The target is the cyclic-phosphate processing Receiver domain-containing protein from Deinococcus.

Target sequence: MSGWKLFVDDERDPAFLVHLRAAGERVDADGPWVVARTQSAAEALIRARGLPDVISFDHDYGPPECGDGHGLARWLVEQDLDGAVDLLQLRYQVHSRNPVGAANIRGVLDGYVAFKRRP

Starting minibinder sequence: KITSKERYEEIRKVYTLQIIIYIFMKRLFKLMDSGNPKNRKEIRKLIKKIAELMKELIKIKKEIAKEEN

Predicted complex (target, then binder):
């Protein structure tokens, strides 16, 4: 069950996170990472295994049919509304170098979680 | 007077709230279209949640308008 981490990126591998940490960024770089190359692959892994301990998001997954990180974040909100996951348990980070994409991912996830926590 | 960063963050929050409201509305319409009376409790909860989010959106928009004056 839990004890896995999800890295979603169409090109990079989790070694990129080690590089970012060495460069001074505050990221979780320690595995074990499972890699998804598209939005739909990430969704399938979460459906099969439940929510990972950490999701590391890229935003751009190449062609439009491969989705993007903002789409995955919106999908996670839908899963919480359906009762399939509990996003209060979600830990995540964004390794995307696209600042607009990164802001969109954080805005949806942080905004939804903040609303869910209201008494 | 607020900074450019603070104004940007308020505008981002409006955008993000609109996305979340849209997601909630999609689910609400799906439940209403089913016609299943078992969904009535969830429908009522969603309506309340949407109303809360709309109030927050209006509040932030009013604060943005005050900062422009």
């Amino acid at each position: 069950m839990s004890g896995w981490k999800l890295f979603v990126d169409d090109e990079r591998d989790p070694a990129f996170l080690v590089h970012l940490r060495a460069a001074g960024e505050r990221v979780d770089a320690d595995g074990p990472w499972v890699v998804a190359r598209t939005q739909s692959a990430a969704e399938a892994l979460i459906r099969a295994r439940g929510l990972p301990d950490v999701i590391s998001f890229d935003h751009d997954y190449g062609p439009p049919e491969c989705g993007d990180g903002h789409g995955l974040a919106r999908w996670l909100v839908e899963q919480d509304l359906d009762g399939a996951v509990d996003l209060l348990q979600l830990r995540y980070q964004v390794h995307s170098r696209n600042p607009v994409g990164a802001a969109n991912i954080r805005g949806v996830l942080d905004g939804y979680v903040a609303f869910k926590r209201r008494p | 007077k607020i900074t450019s960063k603070e104004r940007y963050e308020e505008i981002r929050k409006v955008y993000t709230l609109q996305i979340i409201i849209y997601i909630f509305m999609k689910r609400l319409f799906k439940l209403m279209d089913s016609g299943n009376p078992k969904n009535r409790k969830e429908i009522r909860k969603l309506i309340k949640k949407i109303a809360e989010l709309m109030k927050e959106l209006i509040k932030i928009k009013k604060e943005i308008a005050k900062e422009e004056n």

All structures and binding outcomes here are computed, and none has been checked by experiment.

## Candidate 1: binder Arg27

With isoleucine in place of Arg27, predicted binding goes down sharply. The arginine, on the binder's first helix, lies against the target's Leu81 and Asp82 and forms a salt bridge with the aspartate. The variant has no reliable docked arrangement, probably because isoleucine offers that carboxylate no polar partner. The starting design remains the parent.

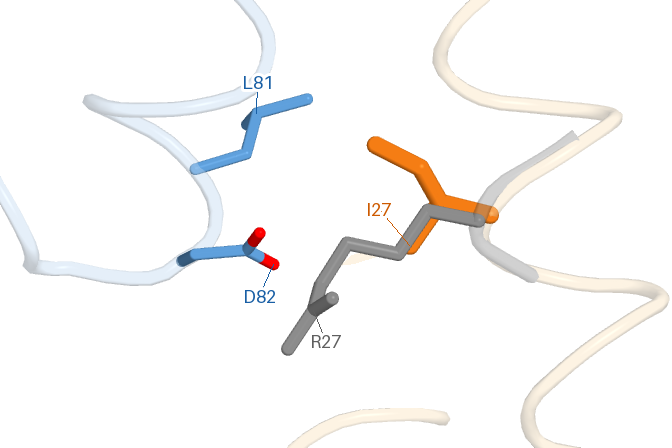
Isoleucine in place of Arg27, laid onto the parent's pose near Leu81 and Asp82, with the old side chain gray, the new one orange and target residues blue. Throughout, dashed lines are the polar contacts of just the one model drawn; the text follows the consensus of the predictions, so the two can differ.

## Candidate 2: binder Glu52 and Glu56

Modeled here are aspartate in place of Glu52 and serine in place of Glu56, and they appear to impair binding. On the parent's second helix, Glu52 rests against the target's Phe115 and Glu56 pairs with its Arg118. The variant cannot be placed with confidence. Both replacements shorten the reach and serine also removes a charge, so either could be responsible.

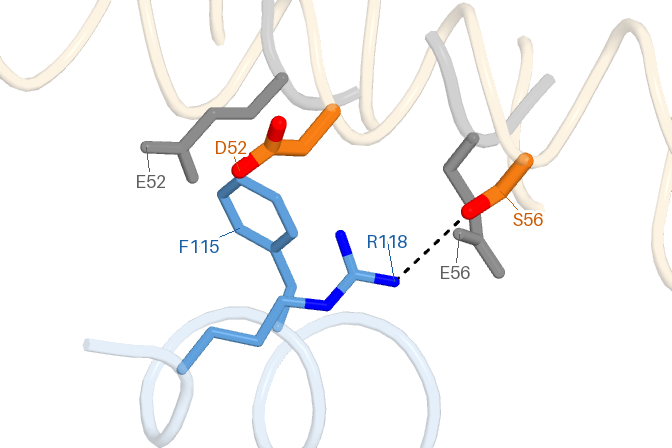
Aspartate in place of Glu52 and serine in place of Glu56, with the target's Phe115 and Arg118.

## Candidate 3: binder Leu53

Valine in place of Leu53 is likely a wash. The smaller hydrophobic side chain still meets the target's Phe115, while contacts shift around it. The binder's Leu17 reaches that ring, and its Lys48 and Lys49 hydrogen-bond to the target backbone at Pro119 and Phe115. In exchange, the binder's Ile20 leaves Tyr112, Phe24 leaves Phe115, and Glu56 loses its salt bridge. These changes seem to cancel, and the parent keeps leucine.

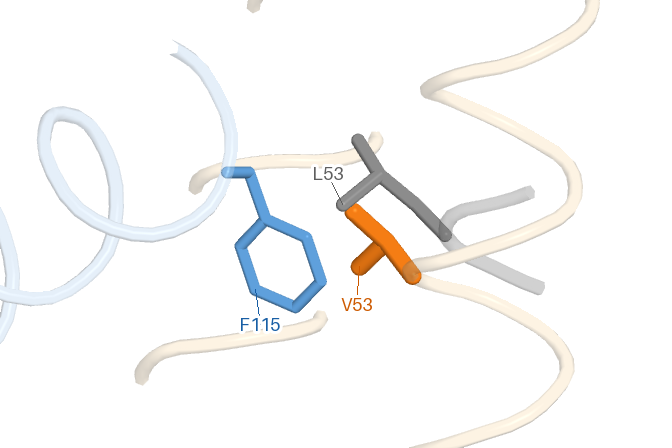
Valine in place of Leu53, beside the target's Phe115.

## Candidate 4: binder Tyr15 and Thr16

Scoring lysine in place of Tyr15 with asparagine in place of Thr16 suggests poorer binding. In the parent's first helix, Tyr15 only grazes the target's His70 and Asn104, while Thr16 sits against its Gly107. A glycine lets a neighboring helix come close, so the fit there may be sensitive to shape. With no dependable model of this complex, though, I can't separate the two effects.

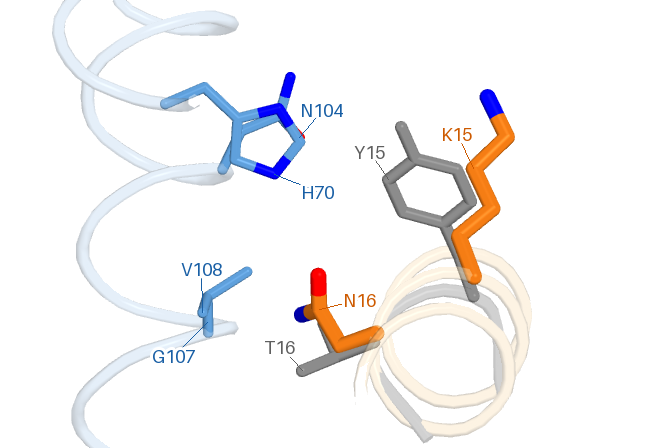
Lysine in place of Tyr15 and asparagine in place of Thr16, with the target's His70, Asn104, Gly107 and Val108.

## Candidate 5: binder Tyr15

With leucine in place of Tyr15, predicted binding drops. The tyrosine's light contact with the target's His70 and Asn104 hardly explains this, yet the variant's docking becomes uncertain. Perhaps the ring covers the interface edge or steadies the binder. Losing it could also have been enough to hurt the previous candidate.

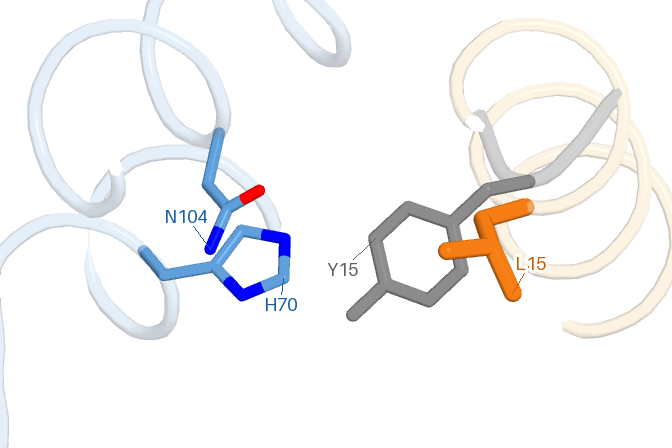
Leucine in place of Tyr15, near the target's His70 and Asn104.

## Candidate 6: binder Lys49

This model has aspartate in place of Lys49, and it appears to enhance binding greatly. Both side chains touch the target's Phe115 from the second helix, and the only other difference is that the binder's Arg27 slips off Leu81, so contacts don't account for the gain. My guess is electrostatics: the target continues from Phe115 into Lys116, Arg117 and Arg118, a positive stretch that should prefer an acidic neighbor. This candidate becomes the parent.

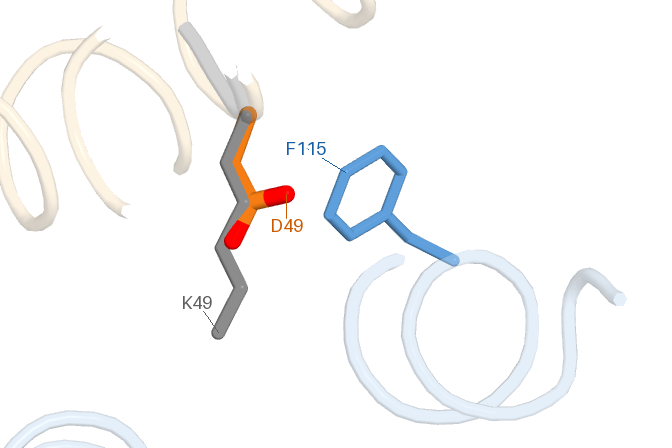
Aspartate in place of Lys49, beside the target's Phe115.

## Candidate 7: binder Arg27 and Glu42

Glutamine in place of Arg27, together with isoleucine in place of Glu42, is likely neutral for binding. Glutamine trades the salt bridge to the target's Asp82 for a hydrogen bond and touches Leu81, while the binder's Lys30 takes up an ion pair with Asp82. On the second helix, Glu42 only brushed Leu81, and isoleucine makes no lasting contact. Set beside candidate 1, this suggests that position 27 needs a polar partner for Asp82, though not necessarily a charged one. The parent is unchanged.

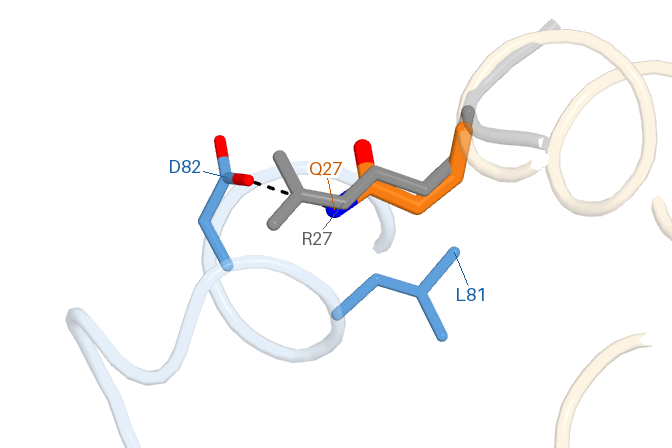
Glutamine in place of Arg27, with the target's Leu81 and Asp82.

## Candidate 8: binder Ile20 and Phe24

Scoring threonine in place of Ile20 with methionine in place of Phe24 suggests much poorer binding. These positions lie a turn apart on the first helix, where Ile20 covers the target's Gly111 and Tyr112, and Phe24 nestles among its Leu81, Tyr112 and Phe115. The variant finds no convincing placement. Threonine is smaller and more polar, and methionine lacks the rigid ring, so together they probably erode a hydrophobic core.

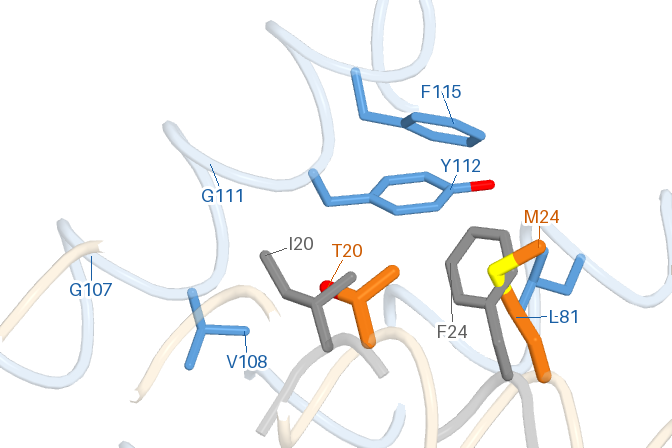
Threonine in place of Ile20 and methionine in place of Phe24, with the target's Leu81, Gly107, Val108, Gly111, Tyr112 and Phe115.

## Candidate 9: binder Arg12

With glycine in place of Arg12, computed binding goes down. From early in the first helix, the arginine lies against the target's Ala103 and hydrogen-bonds to its backbone and to Asn104. Glycine makes no persistent contact and may also loosen the helix. The binder's Arg27 regains Leu81, but that is apparently too little to compensate.

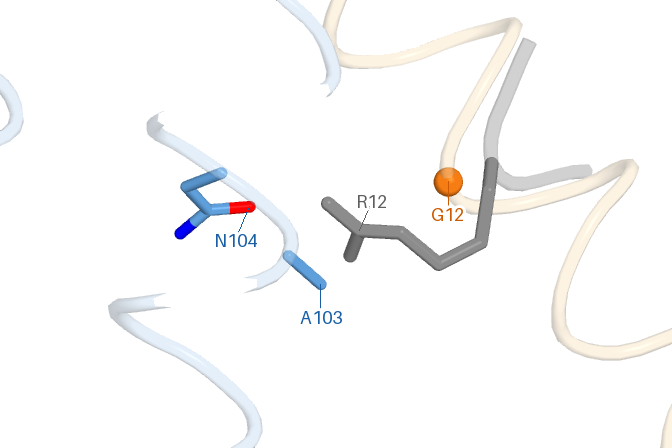
Glycine in place of Arg12, near the target's Ala103 and Asn104.

## Candidate 10: binder Arg12 and Ile23

Here the model carries tyrosine in place of Arg12 and threonine in place of Ile23, and binding appears severely impaired. No trustworthy complex emerges. Tyrosine is unlikely to reproduce the arginine's hydrogen bonds to the target's Ala103 and Asn104. Farther along the same helix, threonine puts a hydroxyl where Ile23 presses against the target's Arg74 and Val77. Both may contribute.

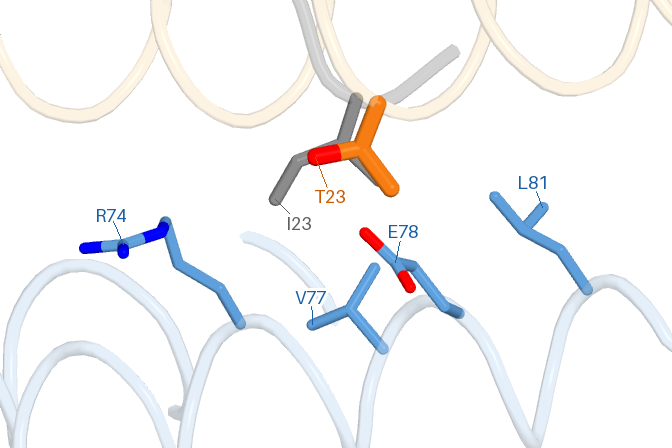
Threonine in place of Ile23, with the target's Arg74, Val77, Glu78 and Leu81.

## Candidate 11: binder Tyr15 and Leu53

Asparagine in place of both Tyr15 and Leu53 is likely a major setback. The variant's position on the target is unresolved. It loses the tyrosine near the target's His70, a loss already predicted to be costly, and sets an amide where leucine met the target's Phe115. Since valine was tolerated at 53, polarity may matter more than size there, although this pair cannot establish it.

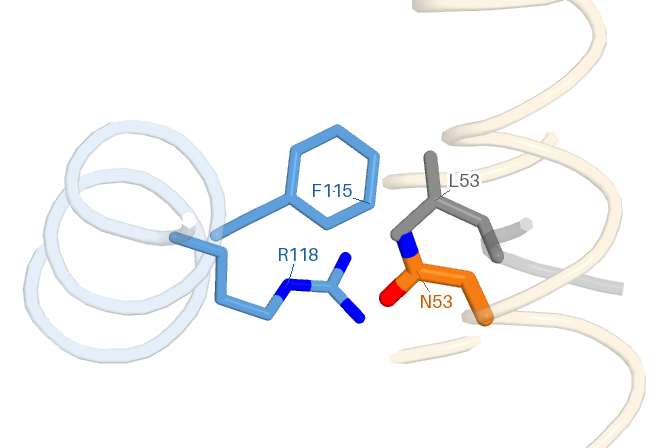
Asparagine in place of Leu53, with the target's Phe115 and Arg118.

## Candidate 12: binder Ile20 and Phe24

Scoring serine in place of Ile20 with tyrosine in place of Phe24 points to far weaker binding. Again the docking is unreliable. Serine gives up most of the nonpolar surface facing the target's Gly111 and Tyr112, and tyrosine keeps the ring but brings a hydroxyl toward the patch formed by Leu81, Tyr112 and Phe115. Both candidates at these positions make residue 20 smaller and polar, so neither tells us how strictly phenylalanine is needed.

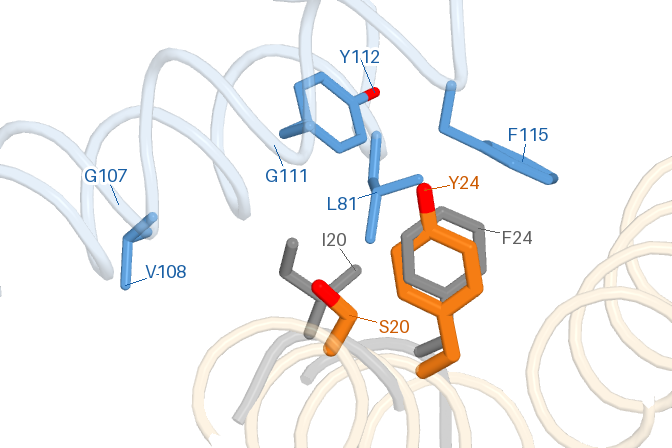
Serine in place of Ile20 and tyrosine in place of Phe24, laid onto the parent's pose, with the target's Leu81, Gly107, Val108, Gly111, Tyr112 and Phe115.

## Candidate 13: binder Ile23

With tryptophan in place of Ile23, predicted binding falls steeply. Isoleucine fits against the target's Val77 and Arg74, whereas the variant has no well-defined bound position. Being hydrophobic seems insufficient here, and the indole is probably too bulky for the space between the helices.

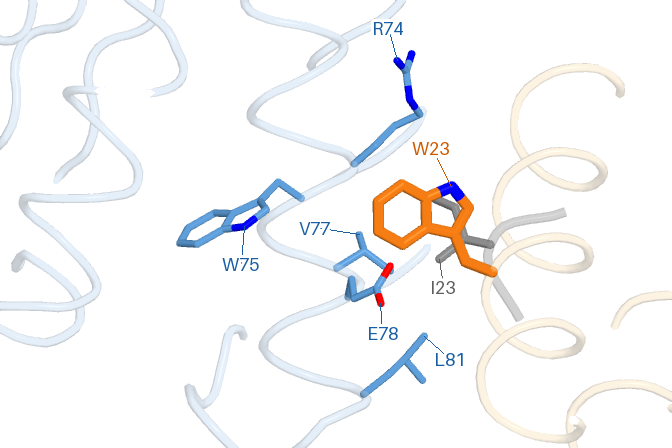
Tryptophan in place of Ile23, with the target's Arg74, Trp75, Val77, Glu78 and Leu81.

## Candidate 14: binder Ile23

Glutamate is modeled in place of Ile23, and it appears to impair binding badly. It still touches the target's Val77, but loses Arg74 and brings its charge close to the target's Glu78. The binder's Lys26 also loses its salt bridge to Glu78, although Arg27 regains Leu81. Repulsion plausibly adds to the cost of putting a charge on a nonpolar surface. Taken with threonine and tryptophan, this argues for a medium-sized hydrophobic residue.

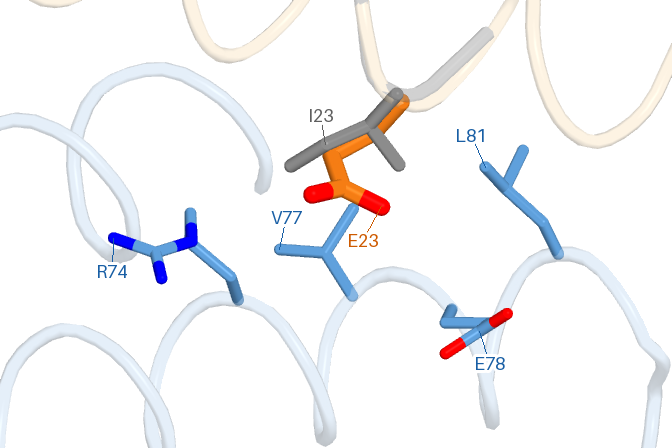
Glutamate in place of Ile23, with the target's Arg74, Val77, Glu78 and Leu81.

## Candidate 15: binder Thr16 and Ile19

Aspartate in place of Thr16, with valine in place of Ile19, is likely an improvement. Aspartate keeps the contact with the target's Gly107. A turn along the first helix, valine retains isoleucine's contacts with the target's Arg74 and Val108 and adds His70, while the binder's Arg12 now rests against Asn104 as well as bonding to it. The smaller residue at 19 may let the helix settle closer, but neither replacement is tested alone. Both carry forward into the new parent.

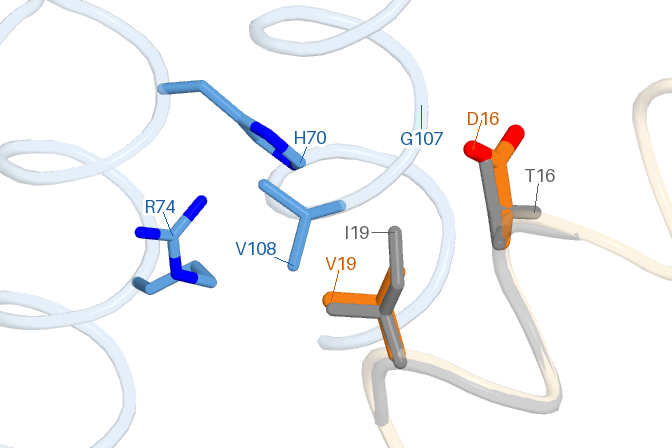
Aspartate in place of Thr16 and valine in place of Ile19, with the target's His70, Arg74, Gly107 and Val108.

## Candidate 16: binder Ile11 and Tyr22

Scoring glutamate in place of both Ile11 and Tyr22 suggests essentially unchanged binding. Neither first-helix position holds a contact with the target before or after, which probably explains the tolerance. The binder's Arg12 loses its hydrogen bond to the target's Ala103 backbone at little apparent cost. The parent stands.

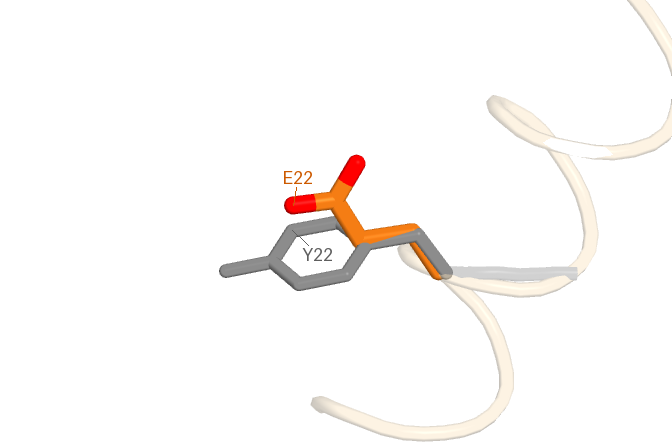
Glutamate in place of Tyr22, with no target residue close enough to be drawn.

## The resulting design

The best design overall is candidate 15, with aspartate in place of both Thr16 and Lys49 and valine in place of Ile19. Its interface is modeled with confidence, and it is predicted to bind far better than the starting design.

Final sequence: KITSKERYEEIRKVYDLQVIIYIFMKRLFKLMDSGNPKNRKEIRKLIKDIAELMKELIKIKKEIAKEEN

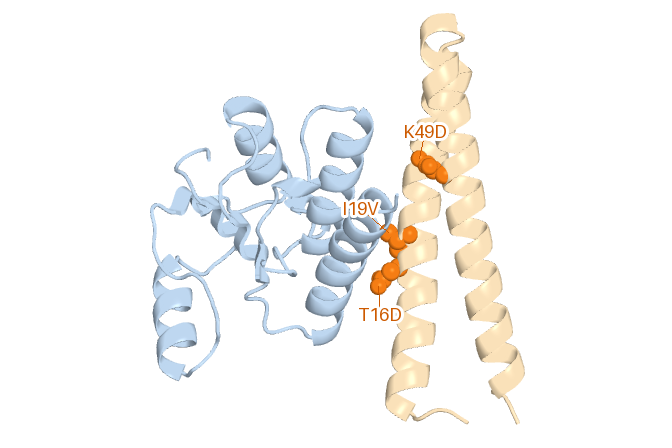
The whole final complex, with the target pale blue, the binder pale orange and the side chains that differ from the start as orange spheres.

The predictions favor a hydrophobic stripe along the binder's first helix. Val19 meets the target's His70, Arg74 and Val108, Ile20 covers Gly111 and Tyr112, Ile23 fits against Arg74 and Val77, and Phe24 sits among Leu81, Tyr112 and Phe115. They disfavor bulk or negative charge at 23, and every candidate with a small polar residue at 20 or 23 fares badly, though always alongside another replacement.

Around that stripe, the models favor hydrogen-bond donors and complementary charges: binder Arg12 for the target's Ala103 and Asn104, Lys26 for Glu78, and arginine or perhaps glutamine at 27 for Asp82. Glycine at 12 and isoleucine at 27 are to be avoided. Tyr15, which ends up against the target's His70, is worth keeping, and aspartate suits position 16 opposite Gly107, at least when paired with Val19.

On the second helix, the predictions favor leucine or valine at 53 against the target's Phe115, with acidic residues around it. That means keeping Glu52 by that ring and Glu56 for the target's Arg118, and above all choosing aspartate over lysine at 49.